# Tuning a helical minibinder against Cmr5

The starting design is a 79-residue minibinder whose three helices lie against a largely helical face of bacterial Cmr5, a protein associated with the CRISPR type III-B/RAMP module.

Target sequence: MHNLDRLAAQYAQAIVQSGDQQIETTVTKALGVLQEHGVYACFLYLLAKEKDNGKKVVVPAMLDLLDKLDFGWSKPHNDQPATILQHISDTVTADLERLLLAKEILEQMLIYARYGAKAQSKE

Starting binder: MSLAERLAVANAVAQEMVKKYGDSALEELAAYVLDVAGEGYREEAEELERRGLPGDEEEARSLYRKSRTSFRLAREVRQ

Predicted starting complex, target first:
Amino acid sequence: MHNLDRLAAQYAQAIVQSGDQQIETTVTKALGVLQEHGVYACFLYLLAKEKDNGKKVVVPAMLDLLDKLDFGWSKPHNDQPATILQHISDTVTADLERLLLAKEILEQMLIYARYGAKAQSKE
Amino acid sequence: MSLAERLAVANAVAQEMVKKYGDSALEELAAYVLDVAGEGYREEAEELERRGLPGDEEEARSLYRKSRTSFRLAREVRQ
């Protein structure tokens, strides 16, 4: 395993730098869905509702971080929502222990991104 | 059925529908999962109110907030 907290912080920084002025709202909603509804639901929400910030910024960072867990999951073969969602259901939901770890590290990344987005908006 | 089991079933339904139909119903499936959670949080909060043990009122308020947020996000997804 890599230093997952450092990776979570690095991908969070990428989210803040790549997102538009709505990124704090997107990240805050994604964090709520993740915490209360789970990993699959979080991906589904972002791909269904949060098009540019979700599909092009937050979801790619989430997939990159999950790849770094080194479970051999790789990434989806394209960026289409159904392909991404099927990849998540085939990988993340296969093992409860891996699901719980995925939730924890994605949560940490989104928490860091929310703080980073708030700091940026105060400039 | 417990709240956790209801959420797991809703997520499994969403996964099967995405497998069968691809991108065509993502908004409705996201809203469905959020609505199931909202109902579950509300029902659990109502149970705590009926139970009435020390601390239950505060926990019920938290669960009602989660319920309202879940329903609000479901409505926003459908818009």

Binder helix 1 rests Q15 and V18 against target Y40, A82, L85 and S89. Helix 2 runs from target P81, past A48 and L44, to H37 and E36. Helix 3 meets target Y45 and K49 and forms salt bridges with K29 and E36. All structures and outcomes here come from computation, and none from measurement.

## Step 1: K19Q

With K19Q in place, predicted binding rises. The helix 1 lysine only grazes target Q86, whereas glutamine packs against Q86 and A82 and hydrogen-bonds to the A82 backbone. The shorter, neutral amide probably fits this surface better. Binder N11 and Q15 also gain contacts with target Y40, although D23 and L26 give some up. K19Q is kept.

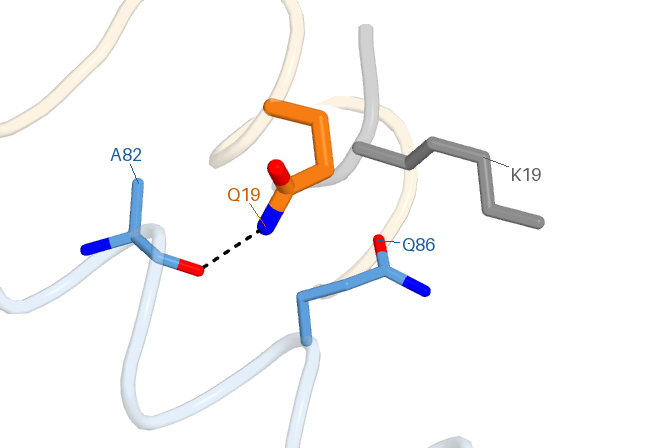
K19Q beside target A82 and Q86, with the old side chain gray, the new one orange and target residues blue. Dashes in these pictures mark polar contacts in a single prediction; some don't hold up in repeat predictions, and the text doesn't count them.

## Step 2: E27T and Y41M

For E27T with Y41M, the predicted effect on binding is favorable. Both helix 2 positions actually lose contact: threonine merely brushes target A48, and methionine gives up the tyrosine's hydrogen bonds to target E36. Gains elsewhere may compensate, including a hydrogen bond from binder Q15 to target S89. Both substitutions carry forward, with their separate effects unknown.

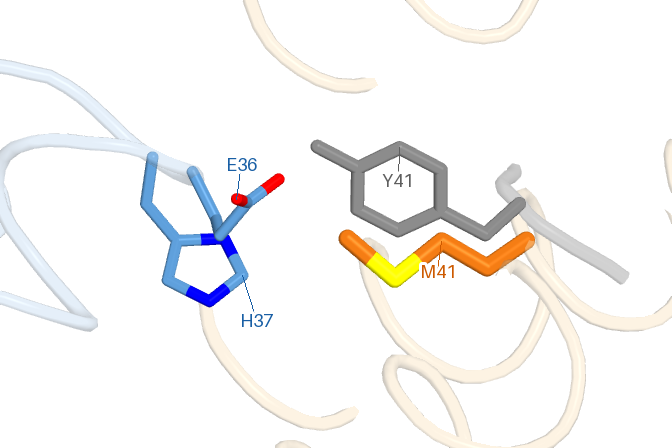
Y41M beside target E36 and H37.

## Step 3: V77A

Carrying V77A, the binder is predicted to bind far less well than the running best. The helix 3 valine sits against target Y45 and K49, while alanine hardly reaches K49. Nothing else shifts, so lost nonpolar packing is the likely cause.

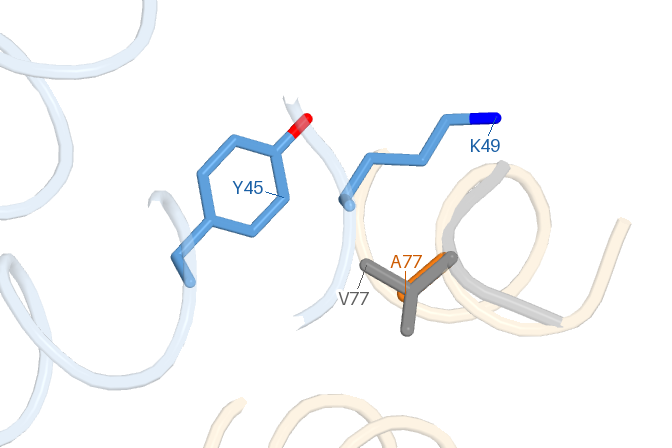
V77A with target Y45 and K49.

## Step 4: L26P and S70T

L26P with S70T greatly weakens predicted binding, leaving no reliable pose. Binder L26 normally nestles among target L44, L47, A48 and P81, and S70 hydrogen-bonds to target H37. Proline could both remove that packing and distort helix 2, though this pair does not isolate it.

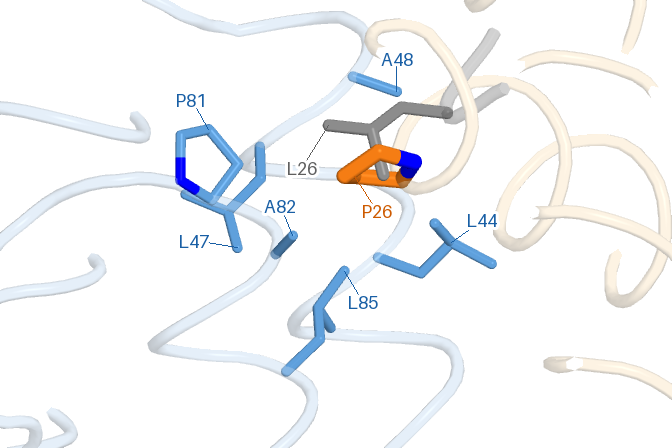
L26P laid onto the earlier pose, near target L44, L47, A48 and P81.

## Step 5: L26F

With L26F alone, predicted binding falls sharply, and the binder cannot be placed with confidence. Phenylalanine is still hydrophobic, which suggests that the patch around target L44 and P81 selects for shape too, accepting leucine more readily than a broad, rigid ring.

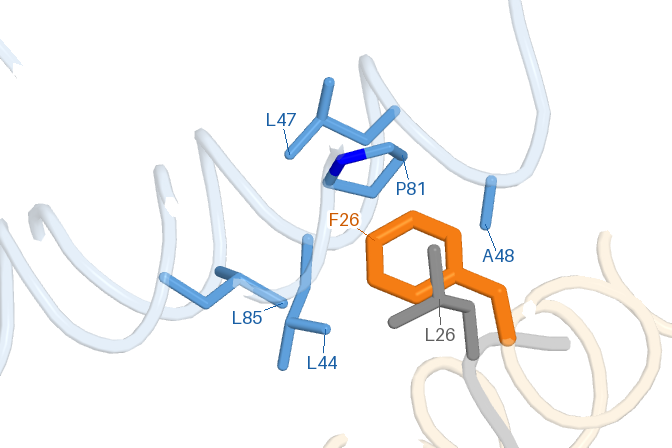
L26F among target L44, L47, A48, P81 and L85.

## Step 6: V18A and L73Q

The prediction for V18A with L73Q is strongly unfavorable, with no dependable pose. In the running best, binder V18 covers target A82 and L85, and L73 lies against target K29 and Y45. Shrinking one and making the other polar plausibly erodes packing on helices 1 and 3, but either could dominate.

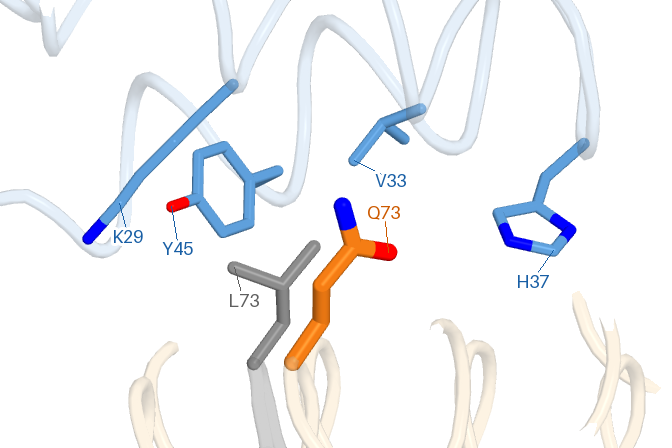
L73Q with target K29, V33, H37 and Y45.

## Step 7: M41L

Carrying M41L, the binder is severely impaired in modelled binding. Methionine skims target E36 and H37, leucine skims only H37, and binder Q15 loses its hydrogen bond to target S89. These small changes do not readily explain so large a drop.

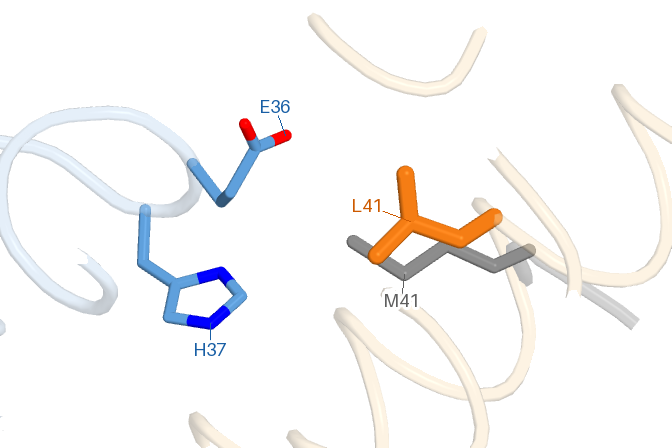
M41L beside target E36 and H37.

## Step 8: M1Q and S70T

M1Q with S70T weakens predicted binding. Binder position 1 makes no lasting target contact either way, and T70 keeps serine's hydrogen bond to target H37. The cost may be indirect: binder Q15 loses its bond to target S89 and L26 leaves target L47, even as M41 packs more closely.

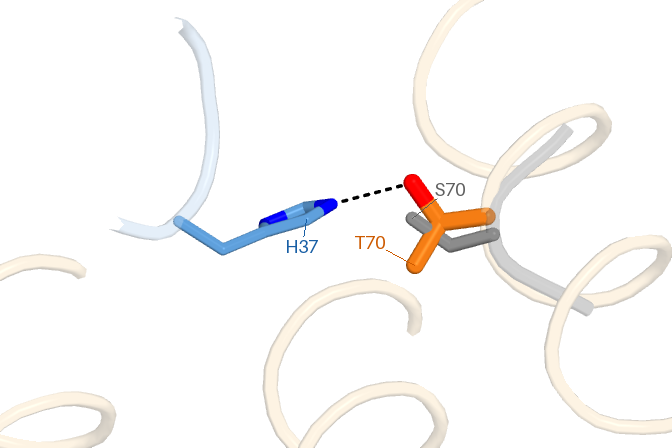
S70T next to target H37.

## Step 9: V18E and L26F

With V18E and L26F in place, predicted binding plunges and no trustworthy pose emerges. L26F does this by itself in step 5, so little can be concluded about glutamate, although a charge seems ill suited to target A82 and L85.

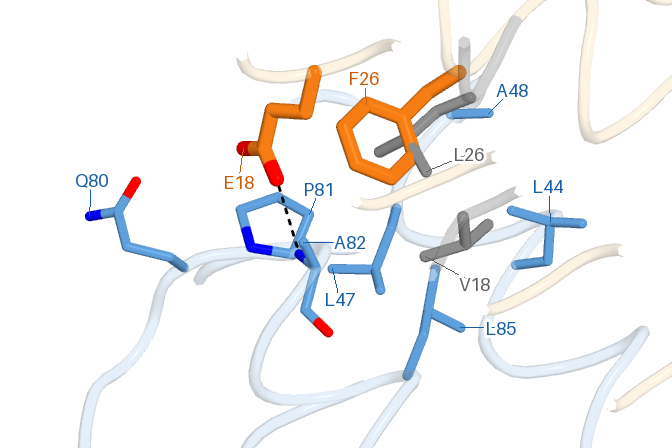
L26F and V18E near target L44, A48, P81, A82 and L85.

## Step 10: D23E and A37E

For D23E with A37E, the computed verdict is strongly unfavorable, and the pose is unresolved. Binder D23 ordinarily touches target P81 and hydrogen-bonds to the A82 backbone, while binder A37 just reaches target H37. Longer acidic side chains could crowd either site along helix 2.

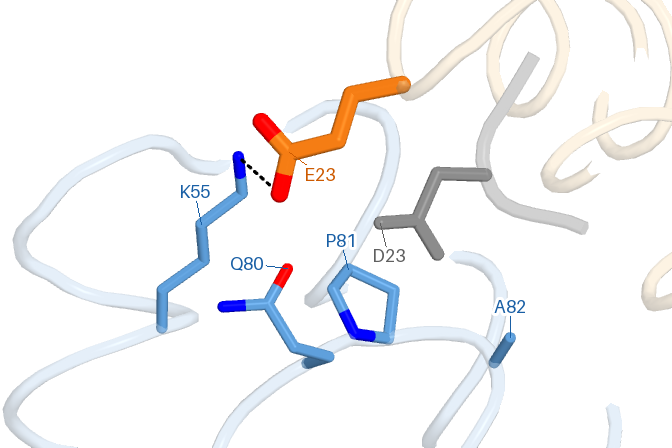
D23E with target K55, Q80, P81 and A82.

## Step 11: D23S

Carrying D23S, the binder is about level with the running best in predicted binding. Serine loses the packing on target P81 and the bond to A82, while binder L29 gains contact with target L44. The aspartate's contacts therefore look dispensable or replaceable. With no clear gain, D23 stays.

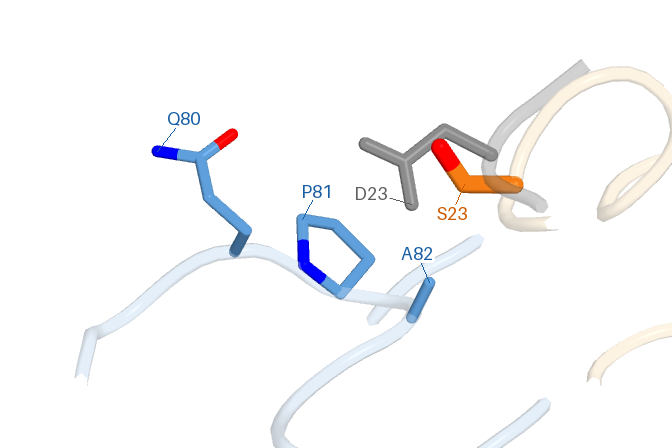
D23S with target Q80, P81 and A82.

## Step 12: V33S

V33S greatly weakens predicted binding and leaves the placement uncertain. This binder valine only lightly touches target A41 and L44, so direct contacts explain little. It may shield the nonpolar interface or support helix 2 in a way that small, polar serine cannot.

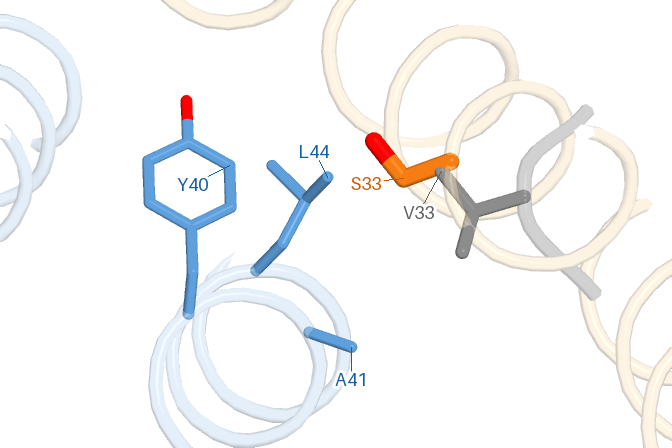
Binder V33S near target Y40, A41 and L44.

## Step 13: L34Y

With L34Y in place, predicted binding falls steeply. Leucine rests on target H37; tyrosine adds target V33 and Y45 and hydrogen-bonds to the A41 and Y45 backbones. Meanwhile, binder L73 loses target K29. Fitting the larger ring may disturb the neighboring helix, and extra contacts evidently do not guarantee a better prediction.

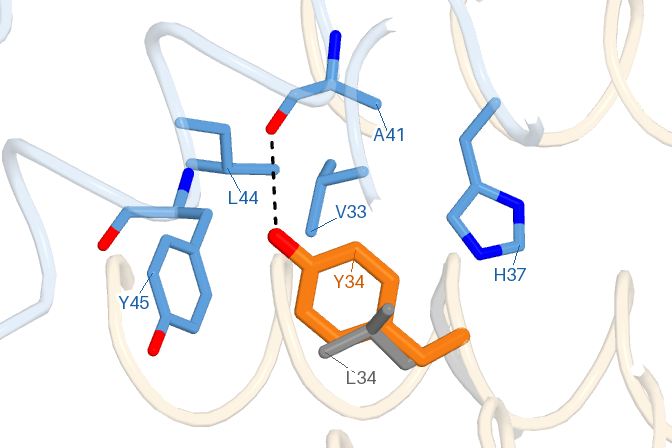
L34Y among target V33, H37, A41 and Y45.

## Step 14: V18E and L73P

The predicted effect of V18E with L73P is strongly unfavorable, without a credible pose. Glutamate brings charge to where valine meets target A82 and L85. Proline replaces the leucine against target K29 and Y45 and may kink helix 3. Either could account for the loss.

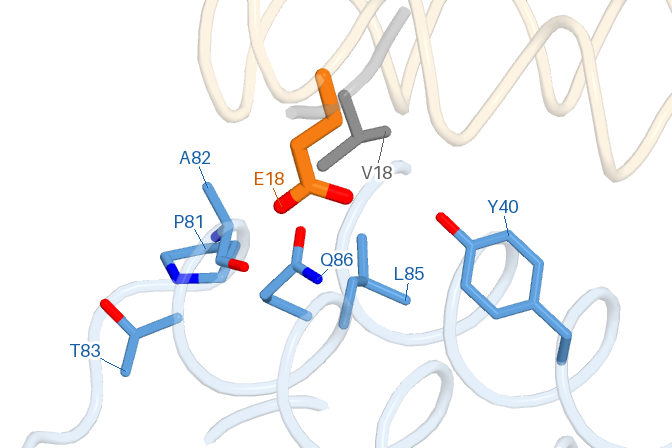
V18E laid onto the earlier pose, near target Y40, A82, L85 and Q86.

## Step 15: L29Y and E76Q

Carrying L29Y and E76Q, the binder is essentially unchanged in expected binding. Binder position 29 grazes target L44 with either side chain. Q76 trades the salt bridge to target K29 for a hydrogen bond and retains its backbone bond to target K49, suggesting that a neutral polar partner can suffice. Neither substitution is kept.

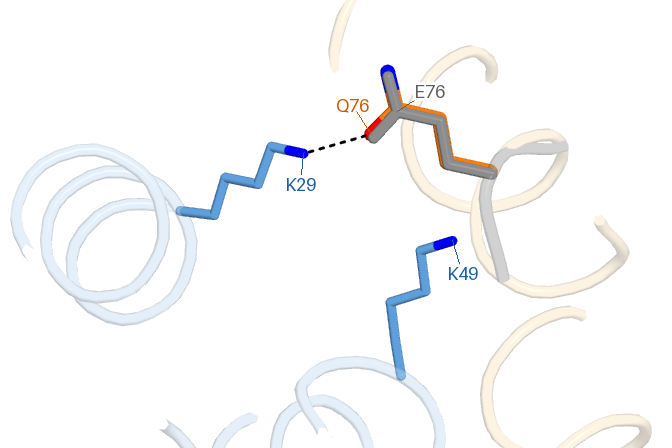
E76Q with target K29 and K49.

## Step 16: T27E and A37G

T27E with A37G greatly strengthens predicted binding. Restoring the starting glutamate recovers packing against target A48, presumably through its longer reach. Glycine, like alanine, scarcely touches target H37, but losing the methyl may allow a closer fit: binder N11 now bonds to the H37 backbone, M41 packs against H37, and L34 reaches target V33. The credit belongs to the pair, and both carry forward.

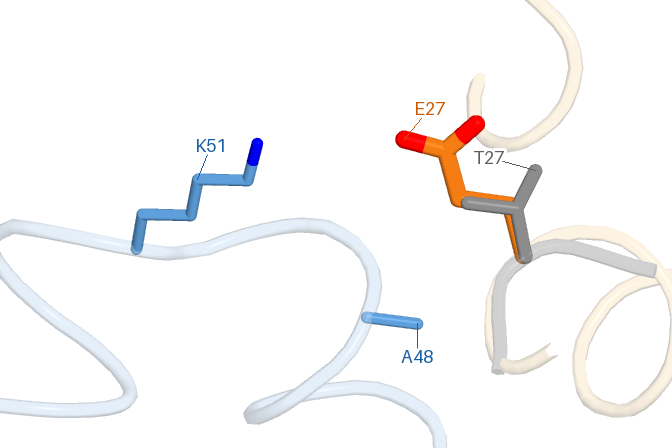
T27E beside target A48 and K51.

## Step 17: L26E and L34R

With L26E and L34R in place, predicted binding drops heavily and no convincing pose remains. Binder L26 had been against target L44, A48 and P81, and L34 against target V33 and H37. Burying charges at these largely nonpolar sites is probably costly.

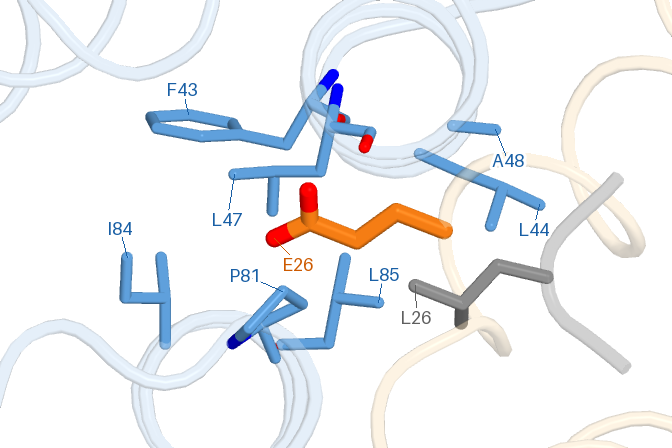
L26E laid onto the earlier pose, among target L44, L47, A48 and P81.

## Step 18: Q19D and K66R

For Q19D with K66R, the prediction is unfavorable. Arginine preserves lysine's packing and salt bridge with target E36, while the shorter aspartate largely withdraws from target Q86. Binder N11 loses its bonds to the target backbone, and Q15 switches partners. This hints at a helix 1 problem without clearing K66R.

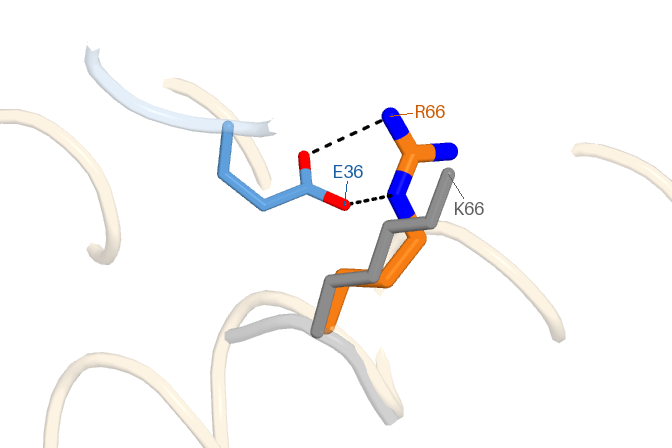
K66R beside target E36.

## The overall best design

The step 16 design ranks highest, with predicted binding far better than the start and a confidently modelled interface. Its net changes are K19Q, A37G and Y41M.

Final binder: MSLAERLAVANAVAQEMVQKYGDSALEELAAYVLDVGGEGMREEAEELERRGLPGDEEEARSLYRKSRTSFRLAREVRQ

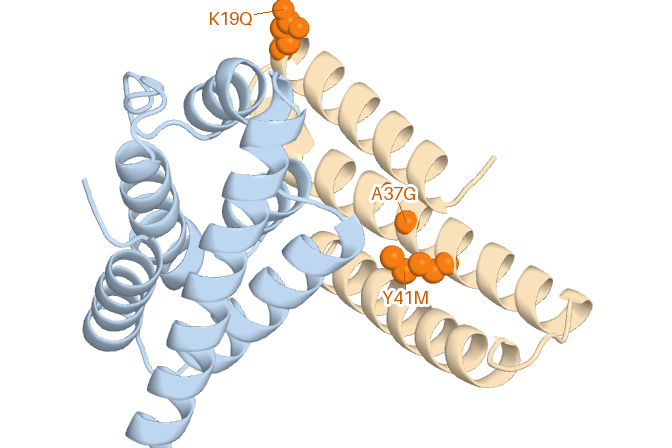
The final complex, with the target pale blue, the binder pale orange and side chains that differ from the start as orange spheres.

## What Cmr5 wants from a binder

The predictions favor closely sized nonpolar side chains: binder L26 against target L44, A48 and P81, L34 against target V33 and H37, and V77 against target Y45 and K49. Single substitutions support all three, as well as binder V33 and methionine over leucine at 41. Binder V18 and L73 appear to extend this packing, though that evidence comes from pairs.

Around this center, the favored binder has Q19 by target Q86, hydrogen bonds from N11, Q15 and S70, K66 opposite target E36, and E27 combined with G37. Binder positions 23, 29 and 76 tolerate some change.

The predictions argue against aromatic rings at binder positions 26 and 34, serine at 33 and alanine at 77. Variants that put charges at the nonpolar contacts or prolines in the contacting helices also fare poorly.